# Reading an Interface by Substitution: A Minibinder for a Core-Binding Domain

The target is the core-binding (CB) domain-containing protein.

Target sequence: MTETLHEAVQVYLEHLKTQGKKERTIYTYSKDFDQIEAHFGADRKLDTILPQHVGKFFKSDDLLKLADGKTRAKPTVDKTMRVMRMFLVWAKETGRIDKLPLPKDTPMGRDAVKEEQDDAGKKRKSDKAATQS

Starting binder sequence: QNYPSLEELKKMGKKRVKTKNGGEVELDLRRYLELFGSSDPEFAARFVYERFERLKRRLERRAAAQ

In silico complex, binder last:
Amino acid sequence: MTETLHEAVQVYLEHLKTQGKKERTIYTYSKDFDQIEAHFGADRKLDTILPQHVGKFFKSDDLLKLADGKTRAKPTVDKTMRVMRMFLVWAKETGRIDKLPLPKDTPMGRDAVKEEQDDAGKKRKSDKAATQS
Amino acid sequence: QNYPSLEELKKMGKKRVKTKNGGEVELDLRRYLELFGSSDPEFAARFVYERFERLKRRLERRAAAQ
């Protein structure tokens, strides 16, 4: 199957409507998918999305930051991750993908950025001391 | 209001937008209208237009960053 991410998302949202989801709820999910499609590329082939790509998205500025560079609120980040998981489960259950591409035991969202910041902070302290003298 | 009417939105139809992958995706405004347009046409028109413009802007911004 050569279905794009954008087409699968459209089918998923239409599926939610046939399941009785309210239009306002579907709208808020569509906002989450705007972020997802921008990160992967809306023309990305659905079956090429692998666990490492999803893990990278969960740590990405596309998820963690707003368009103006401000930090996105944790509940909003968590919702987008949850929406992505629900979509991927649906894609697997409907046979659009063979395997569920969710990373295991991987820090996600704010926690993943925190771990990277700790590593960068240690390196920055070293660089700072070397340049100050 | 500064939003297009439902009739104008239906006429806008489909737009092709470049993506960060070097390809294009076709945004189909009529499919968006069908998702959101059943209970309050003026509210639905606003929602659909804003989502359509938001997605288009995000995709174009990502393509330009390449």

The structures and the outcomes below are all computed by a prediction model, not measured, and real binding may differ.

## The two ends of helix 3

The starting design is the first current lead, and the first mutant makes one edit to it, A63L, near the end of the binder's helix 3. The entry for A63L lists its predicted effect on binding as unfavorable. Ala63 has no steady contact with the target, and the model cannot place Leu63 dependably. Leucine is larger and greasier than alanine, but the contacts do not explain the loss. The current lead stays as it was.

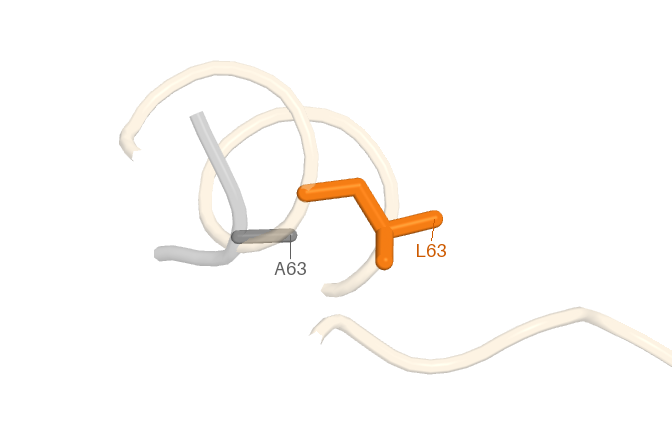
Close-up of A63L, with the old side chain in gray and the new one in orange; target residues would be blue, but none is close enough to be drawn. Only one of the repeated predictions is pictured each time, with dashes for its possible hydrogen bonds; some don't hold up in repeat predictions, and the text doesn't count them.

The next mutant carries F43M, near the start of helix 3. If F43M is tested, it should come out behind the current lead. Phe43 makes only a glancing contact with target Arg24, and Met43 has no reliable modelled position. Methionine lacks the aromatic ring, which may matter, though so slight a contact explains little. The edit is dropped.

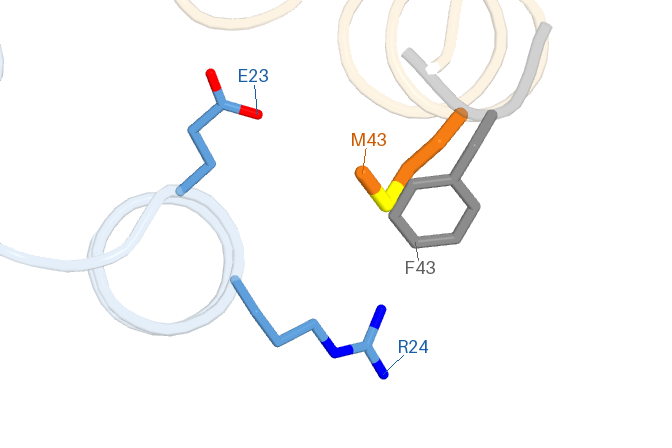
Close-up of F43M laid onto the earlier design's pose, with target residues Glu23 and Arg24.

F43M now returns with a second edit, E50D, midway along helix 3. Provided both are present, the binder's hold on the target is expected to loosen. Before the edits, Phe43 only grazes Arg24 and Glu50 only grazes target Tyr27; afterward neither new side chain is placed with confidence. F43M is already predicted to be harmful alone, so this pair says little about E50D. The current lead is unchanged.

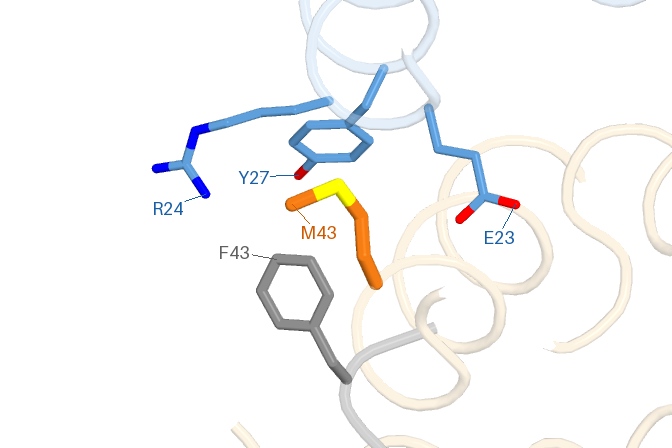
Close-up of F43M in the double mutant, with target residues Glu23, Arg24 and Tyr27.

## Helix 2, strand 2 and the middle of helix 3

The next mutant combines E34S in helix 2 with R51Y and L55I in helix 3. A margin note on the trio would read: probably a worse binder. In the current lead, the backbone of Glu34 hydrogen-bonds to target Lys17, Leu55 packs against target Asp34, and Arg51 both hydrogen-bonds to Ser30 and forms a salt bridge with Asp34. None of the three replacements has a trustworthy pose. Tyrosine cannot supply arginine's positive charge opposite Asp34, which is a plausible cause, but the edits are not separated. None is kept.

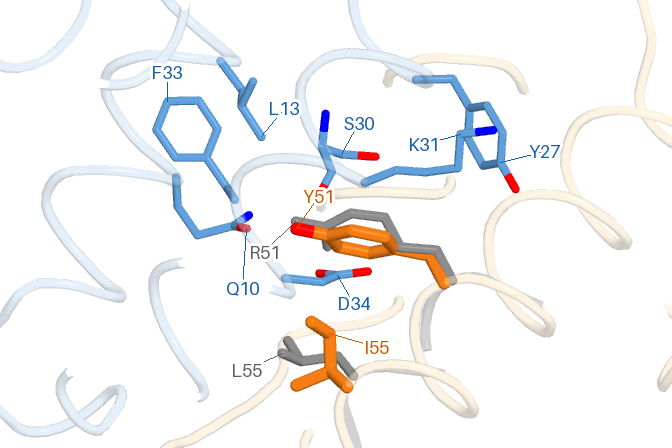
Close-up of R51Y and L55I laid onto the earlier design's pose, with target residues including Tyr27, Ser30, Lys31 and Asp34.

A single edit follows in strand 2, L27N. As far as binding the target goes, L27N is predicted to be detrimental. Leu27 packs against target His6, while the model settles on no clear position for Asn27. The likely reason is polarity: asparagine is a poorer packing partner than leucine. The current lead keeps Leu27.

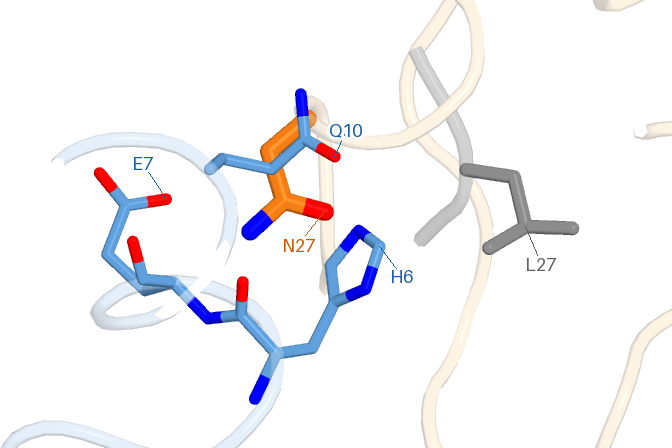
Close-up of L27N laid onto the earlier design's pose, with target residues His6, Glu7 and Gln10.

Another triple mutant brings together G23A in strand 2 and F47W and R58K in helix 3. Versus the current lead, it is probably the weaker binder. Gly23 has only a marginal contact with target Asp43, Phe47 packs on Tyr27, and Arg58 packs on Asp34. The poses of all three new residues are uncertain. Tryptophan is bulkier than phenylalanine and may fit poorly beside Tyr27, but any of the edits could be responsible. All three are set aside.

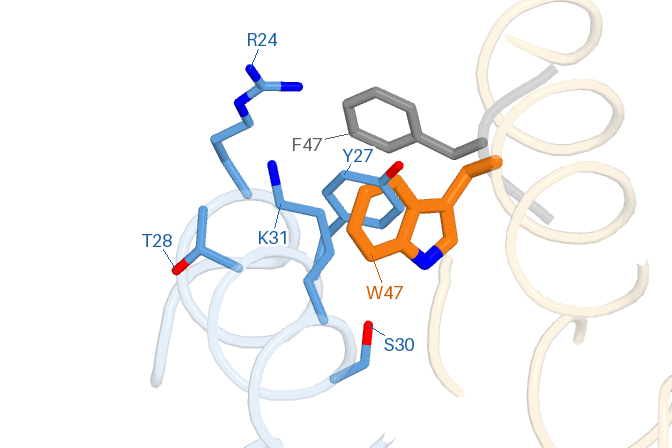
Close-up of F47W laid onto the earlier design's pose, with target residues Arg24, Tyr27, Thr28, Ser30 and Lys31.

## Position 34 and the tail of helix 3

The next mutant joins L6Y in helix 1, E34R in helix 2 and R62A near the end of helix 3. The entry for this trio lists its predicted effect on binding as strongly favorable. Position 6 has no steady target contact before or after. Position 34 keeps its backbone hydrogen bond to Lys17. Arg62 gives up its packing on target Ala38 and its salt bridge with target Asp62, leaving Ala62 with a faint touch on Ala38. Elsewhere, the binder's Arg51 gains packing on Tyr27 and Lys31. One candidate reason is that E34R swaps a negative charge for a positive one near the target's acidic Glu14, but the trio's gain cannot be assigned to any single edit. All three are carried forward in a new current lead.

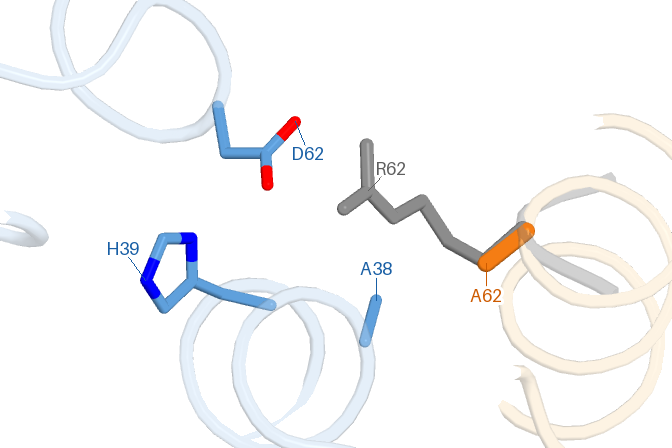
Close-up of R62A, with target residues Ala38, His39 and Asp62.

R34S now tests one of those positions alone. If R34S is tested, it should come out behind the current lead. The backbone hydrogen bond to Lys17 survives, so that bond cannot account for the drop. Serine does lack arginine's positive charge, a likely handicap near Glu14. In the loop before strand 2, Lys20 also loses packing on target His39, and Asn21 loses its hydrogen bonds to the backbone of target Phe40 and to Asp43. Arg34 is retained.

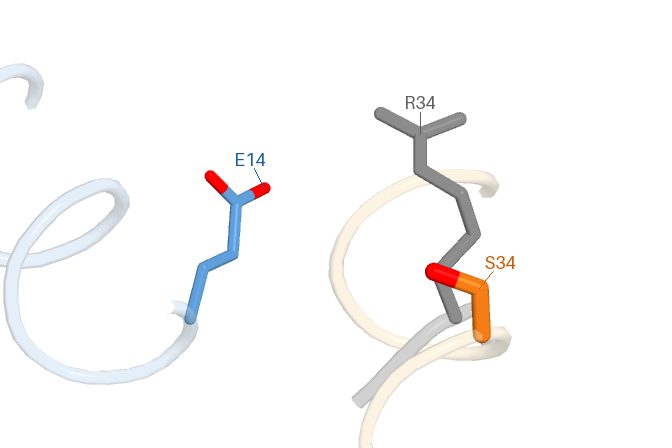
Close-up of R34S, with target residue Glu14.

## The packing faces of helices 2 and 3

The next mutant has E26K in strand 2, L35I in helix 2 and L55I in helix 3. Provided all three are present, the hold on the target is expected to loosen greatly. Glu26 barely reaches His6. Leu35 packs on target Leu13 and Glu14, and its backbone hydrogen-bonds to Lys17; Leu55 packs on Asp34 and Glu37. The model offers no firm position for any replacement. Isoleucine's different shape may disturb one of the packed sites, but the mutant does not show which edit does the damage. The current lead stands.

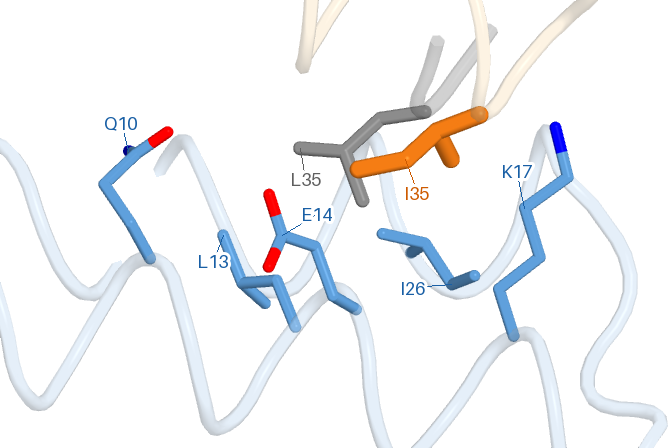
Close-up of L35I laid onto the earlier design's pose, with target residues Gln10, Leu13, Glu14, Lys17 and Ile26.

L35I comes back, this time with R58M in helix 3. A margin note on the pair would read: probably a better binder. Ile35 keeps every contact listed for Leu35. Arg58 packs only on Asp34, whereas Met58 packs on Asp34, Gln35 and Ala38. An uncharged, flexible methionine plausibly suits the surface around Ala38, though the pair is not separated. Arg31 also gains packing on Glu14, Phe36 gains packing on Ser30, and Arg54 gains a hydrogen bond to the backbone of Lys31, while Asn21 again loses its bonds to Phe40 and Asp43. Both edits join the current lead.

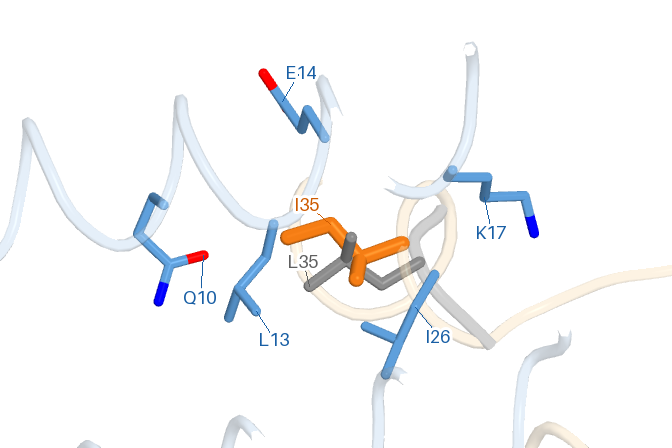
Close-up of L35I in the double mutant, with target residues Gln10, Leu13, Glu14, Lys17 and Ile26.

## Position 50, facing Tyr27

E50D is now tried alone. As far as binding the target goes, E50D is predicted to be beneficial. Glu50 only brushes Tyr27, while Asp50 hydrogen-bonds to it. Aspartate keeps the negative charge on a shorter side chain, so the smaller size may be what suits this spot. Asp50 enters the current lead.

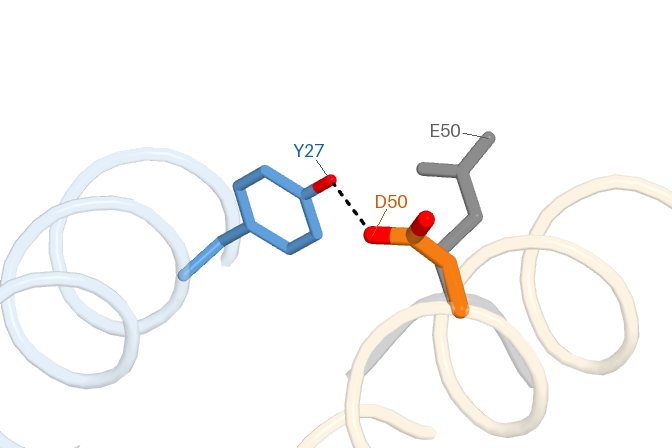
Close-up of E50D, with target residue Tyr27.

The same position changes again with D50N. Versus the current lead, the D50N mutant is probably the stronger binder. The hydrogen bond to Tyr27 disappears and Asn50 makes only light contact, so the local contacts do not explain the gain. Asparagine is about the size of aspartate but uncharged, and losing the charge may help. Asn21 also recovers its hydrogen bonds to the backbone of Phe40 and to Asp43. Asn50 is carried forward.

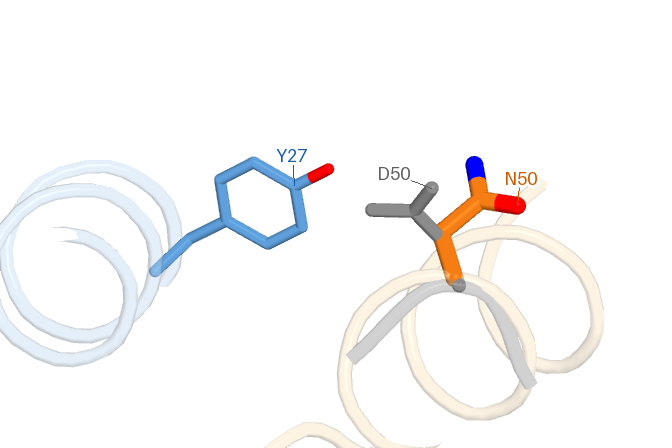
Close-up of D50N, with target residue Tyr27.

## Arg51 and its neighbors

The next mutant combines Y49W, R51Y and L55I, all in helix 3. The entry for this trio lists its predicted effect on binding as strongly unfavorable. Tyr49 has no steady target contact, and Leu55 packs on Asp34 and Glu37. Arg51 does far more: it packs on Tyr27, Ser30 and Lys31, hydrogen-bonds to Ser30 and its backbone, and pairs with Asp34 in a salt bridge. No new side chain is modelled reliably. Losing the charge at position 51 is a reasonable suspect, though not an isolated one. The current lead is untouched.

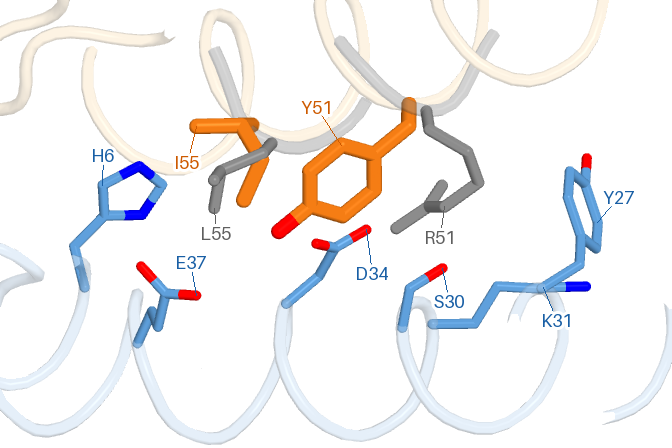
Close-up of R51Y and L55I laid onto the earlier design's pose, with target residues including Tyr27, Ser30, Lys31, Asp34 and Glu37.

R51Y appears again beside N21S in the loop and A63L near the end of helix 3. If this mutant is tested, it should come out far behind the current lead. Asn21 starts with hydrogen bonds to the backbone of Phe40 and to Asp43, Arg51 has the contacts just described, and Ala63 has none that are steady. All three replacements lack a dependable pose. The missing positive charge opposite Asp34 again offers a possible reason, with the blame still shared. Nothing is adopted.

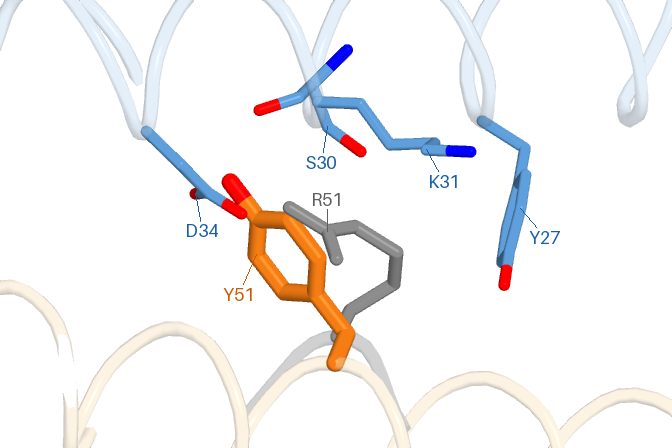
Close-up of R51Y laid onto the earlier design's pose, with target residues Tyr27, Ser30, Lys31 and Asp34.

The next mutant pairs E53M with A63L, both in helix 3. Provided both are present, the binder's grip is expected to loosen greatly. Neither original residue has a steady target contact, and neither new one is confidently placed, so the contacts leave the size of this loss unexplained. A63L is predicted to be harmful alone; the share due to E53M is unknown. The current lead holds.

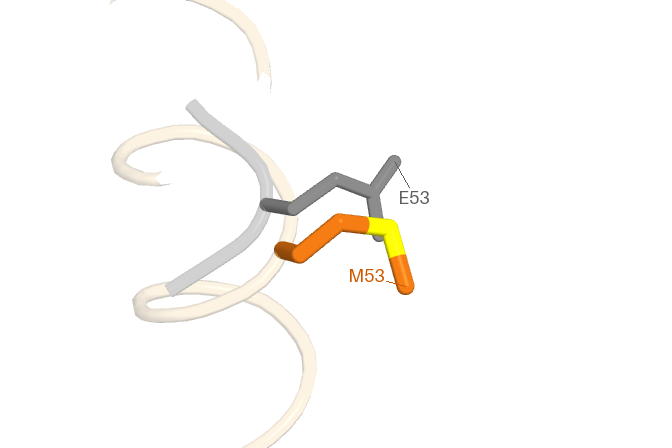
Close-up of E53M laid onto the earlier design's pose, with no target residue close enough to be drawn.

## Helix 2 against the acidic patch

The next mutant contains R34S in helix 2 with N50D and A62Q in helix 3. A margin note on it would read: probably a much worse binder. Arg34 now has a salt bridge with Glu14 as well as its backbone bond to Lys17; Ser34 merely grazes Lys17. Position 50 still touches Tyr27 lightly. Gln62 actually gains packing on Ala38 and a hydrogen bond to its backbone, and the backbone of Ser38 gains a bond to target Glu23. Arg31 and Ile35 lose packing on Gln10, and Arg51 loses packing on Lys31. The lost charge pairing with Glu14 is a likely contributor, not a proven sole cause. All three edits are rejected.

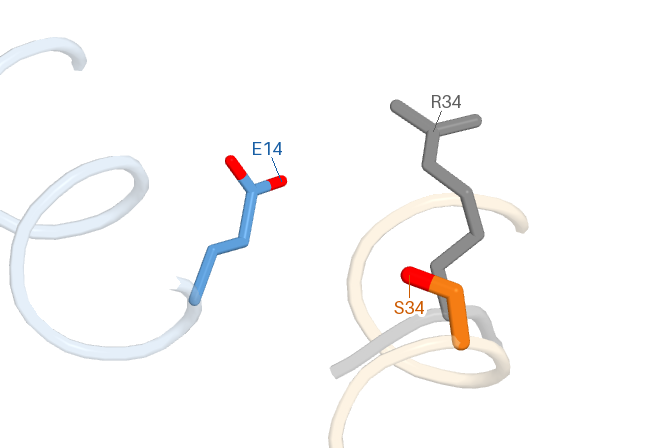
Close-up of R34S in the triple mutant, with target residue Glu14.

Another mutant brings V25L in strand 2 together with R31Q and I35F in helix 2. As far as binding the target goes, the trio is predicted to be strongly detrimental. Val25 packs on His6 and Ala42, Arg31 forms salt bridges with Glu7 and Glu14, and Ile35 packs on Gln10, Leu13 and Glu14. None of the new residues is placed with certainty. Glutamine has no charge to offer the two glutamates, a plausible reason among three untested ones. The current lead remains.

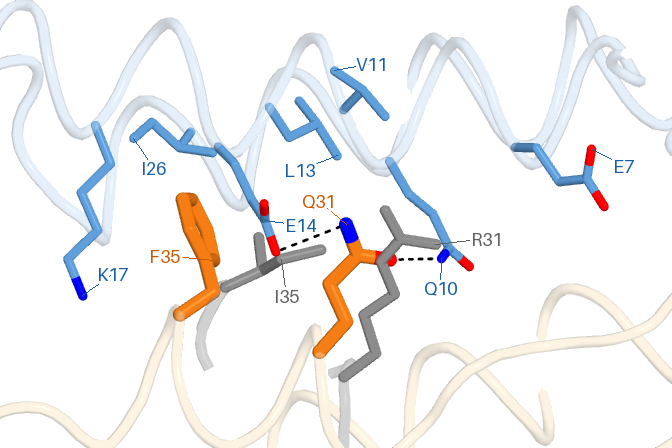
Close-up of I35F and R31Q laid onto the earlier design's pose, with target residues including Glu7, Gln10, Leu13, Glu14 and Lys17.

## The final design

The overall best is the lead established by D50N. It carries Tyr6, Arg34, Ile35, Asn50, Met58 and Ala62, and it is predicted to bind far better than the starting design.

Final binder sequence: QNYPSYEELKKMGKKRVKTKNGGEVELDLRRYLRIFGSSDPEFAARFVYNRFERLKRMLERAAAAQ

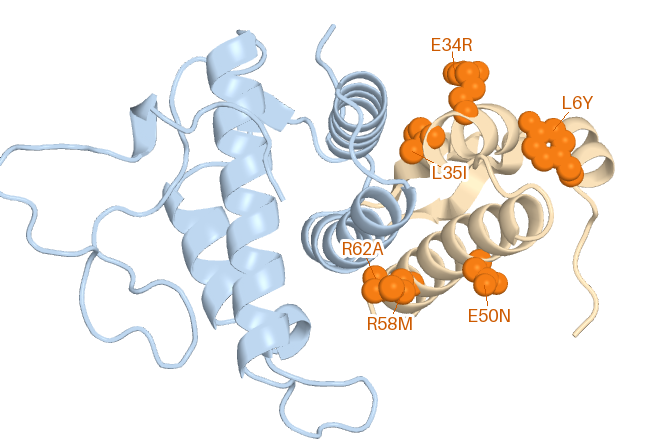
The whole final complex, with the target in pale blue, the binder in pale orange, and the side chains that differ from the start as orange spheres.

## What this target wants from a binder

The predictions favor positive charge where the target is acidic. Arg31 faces Glu7 and Glu14, Arg34 faces Glu14, and Arg51 and Arg54 face Asp34. The evidence is firmest at position 34, where serine alone is predicted to be worse than arginine. Every mutant with R51Y fares badly, as does the one with R31Q, but always in company. Position 54 is never edited, so its value is inferred from contacts only.

Between these charges, the predictions favor modest nonpolar side chains. Leu27 against His6 has direct support, since asparagine alone is predicted to be worse. Val25, Phe47 and Leu55 are best left alone, although their edits are never isolated. Position 35 accepts isoleucine in one successful pair, and position 58 appears to suit methionine in that same pair.

At position 50, the predictions favor asparagine over aspartate, and aspartate over glutamate, even though the contacts with Tyr27 do not follow that order. Asn21 is worth keeping for its bonds to Phe40 and Asp43, with the caution that these come and go among the successful designs.

What to avoid, on these predictions, is leucine at position 63 and methionine at position 43, each unfavorable alone despite little or no contact with the target. Gln62 carries a further warning: it gains contacts in a mutant that is predicted to be much worse, so added contacts do not by themselves mark a better design.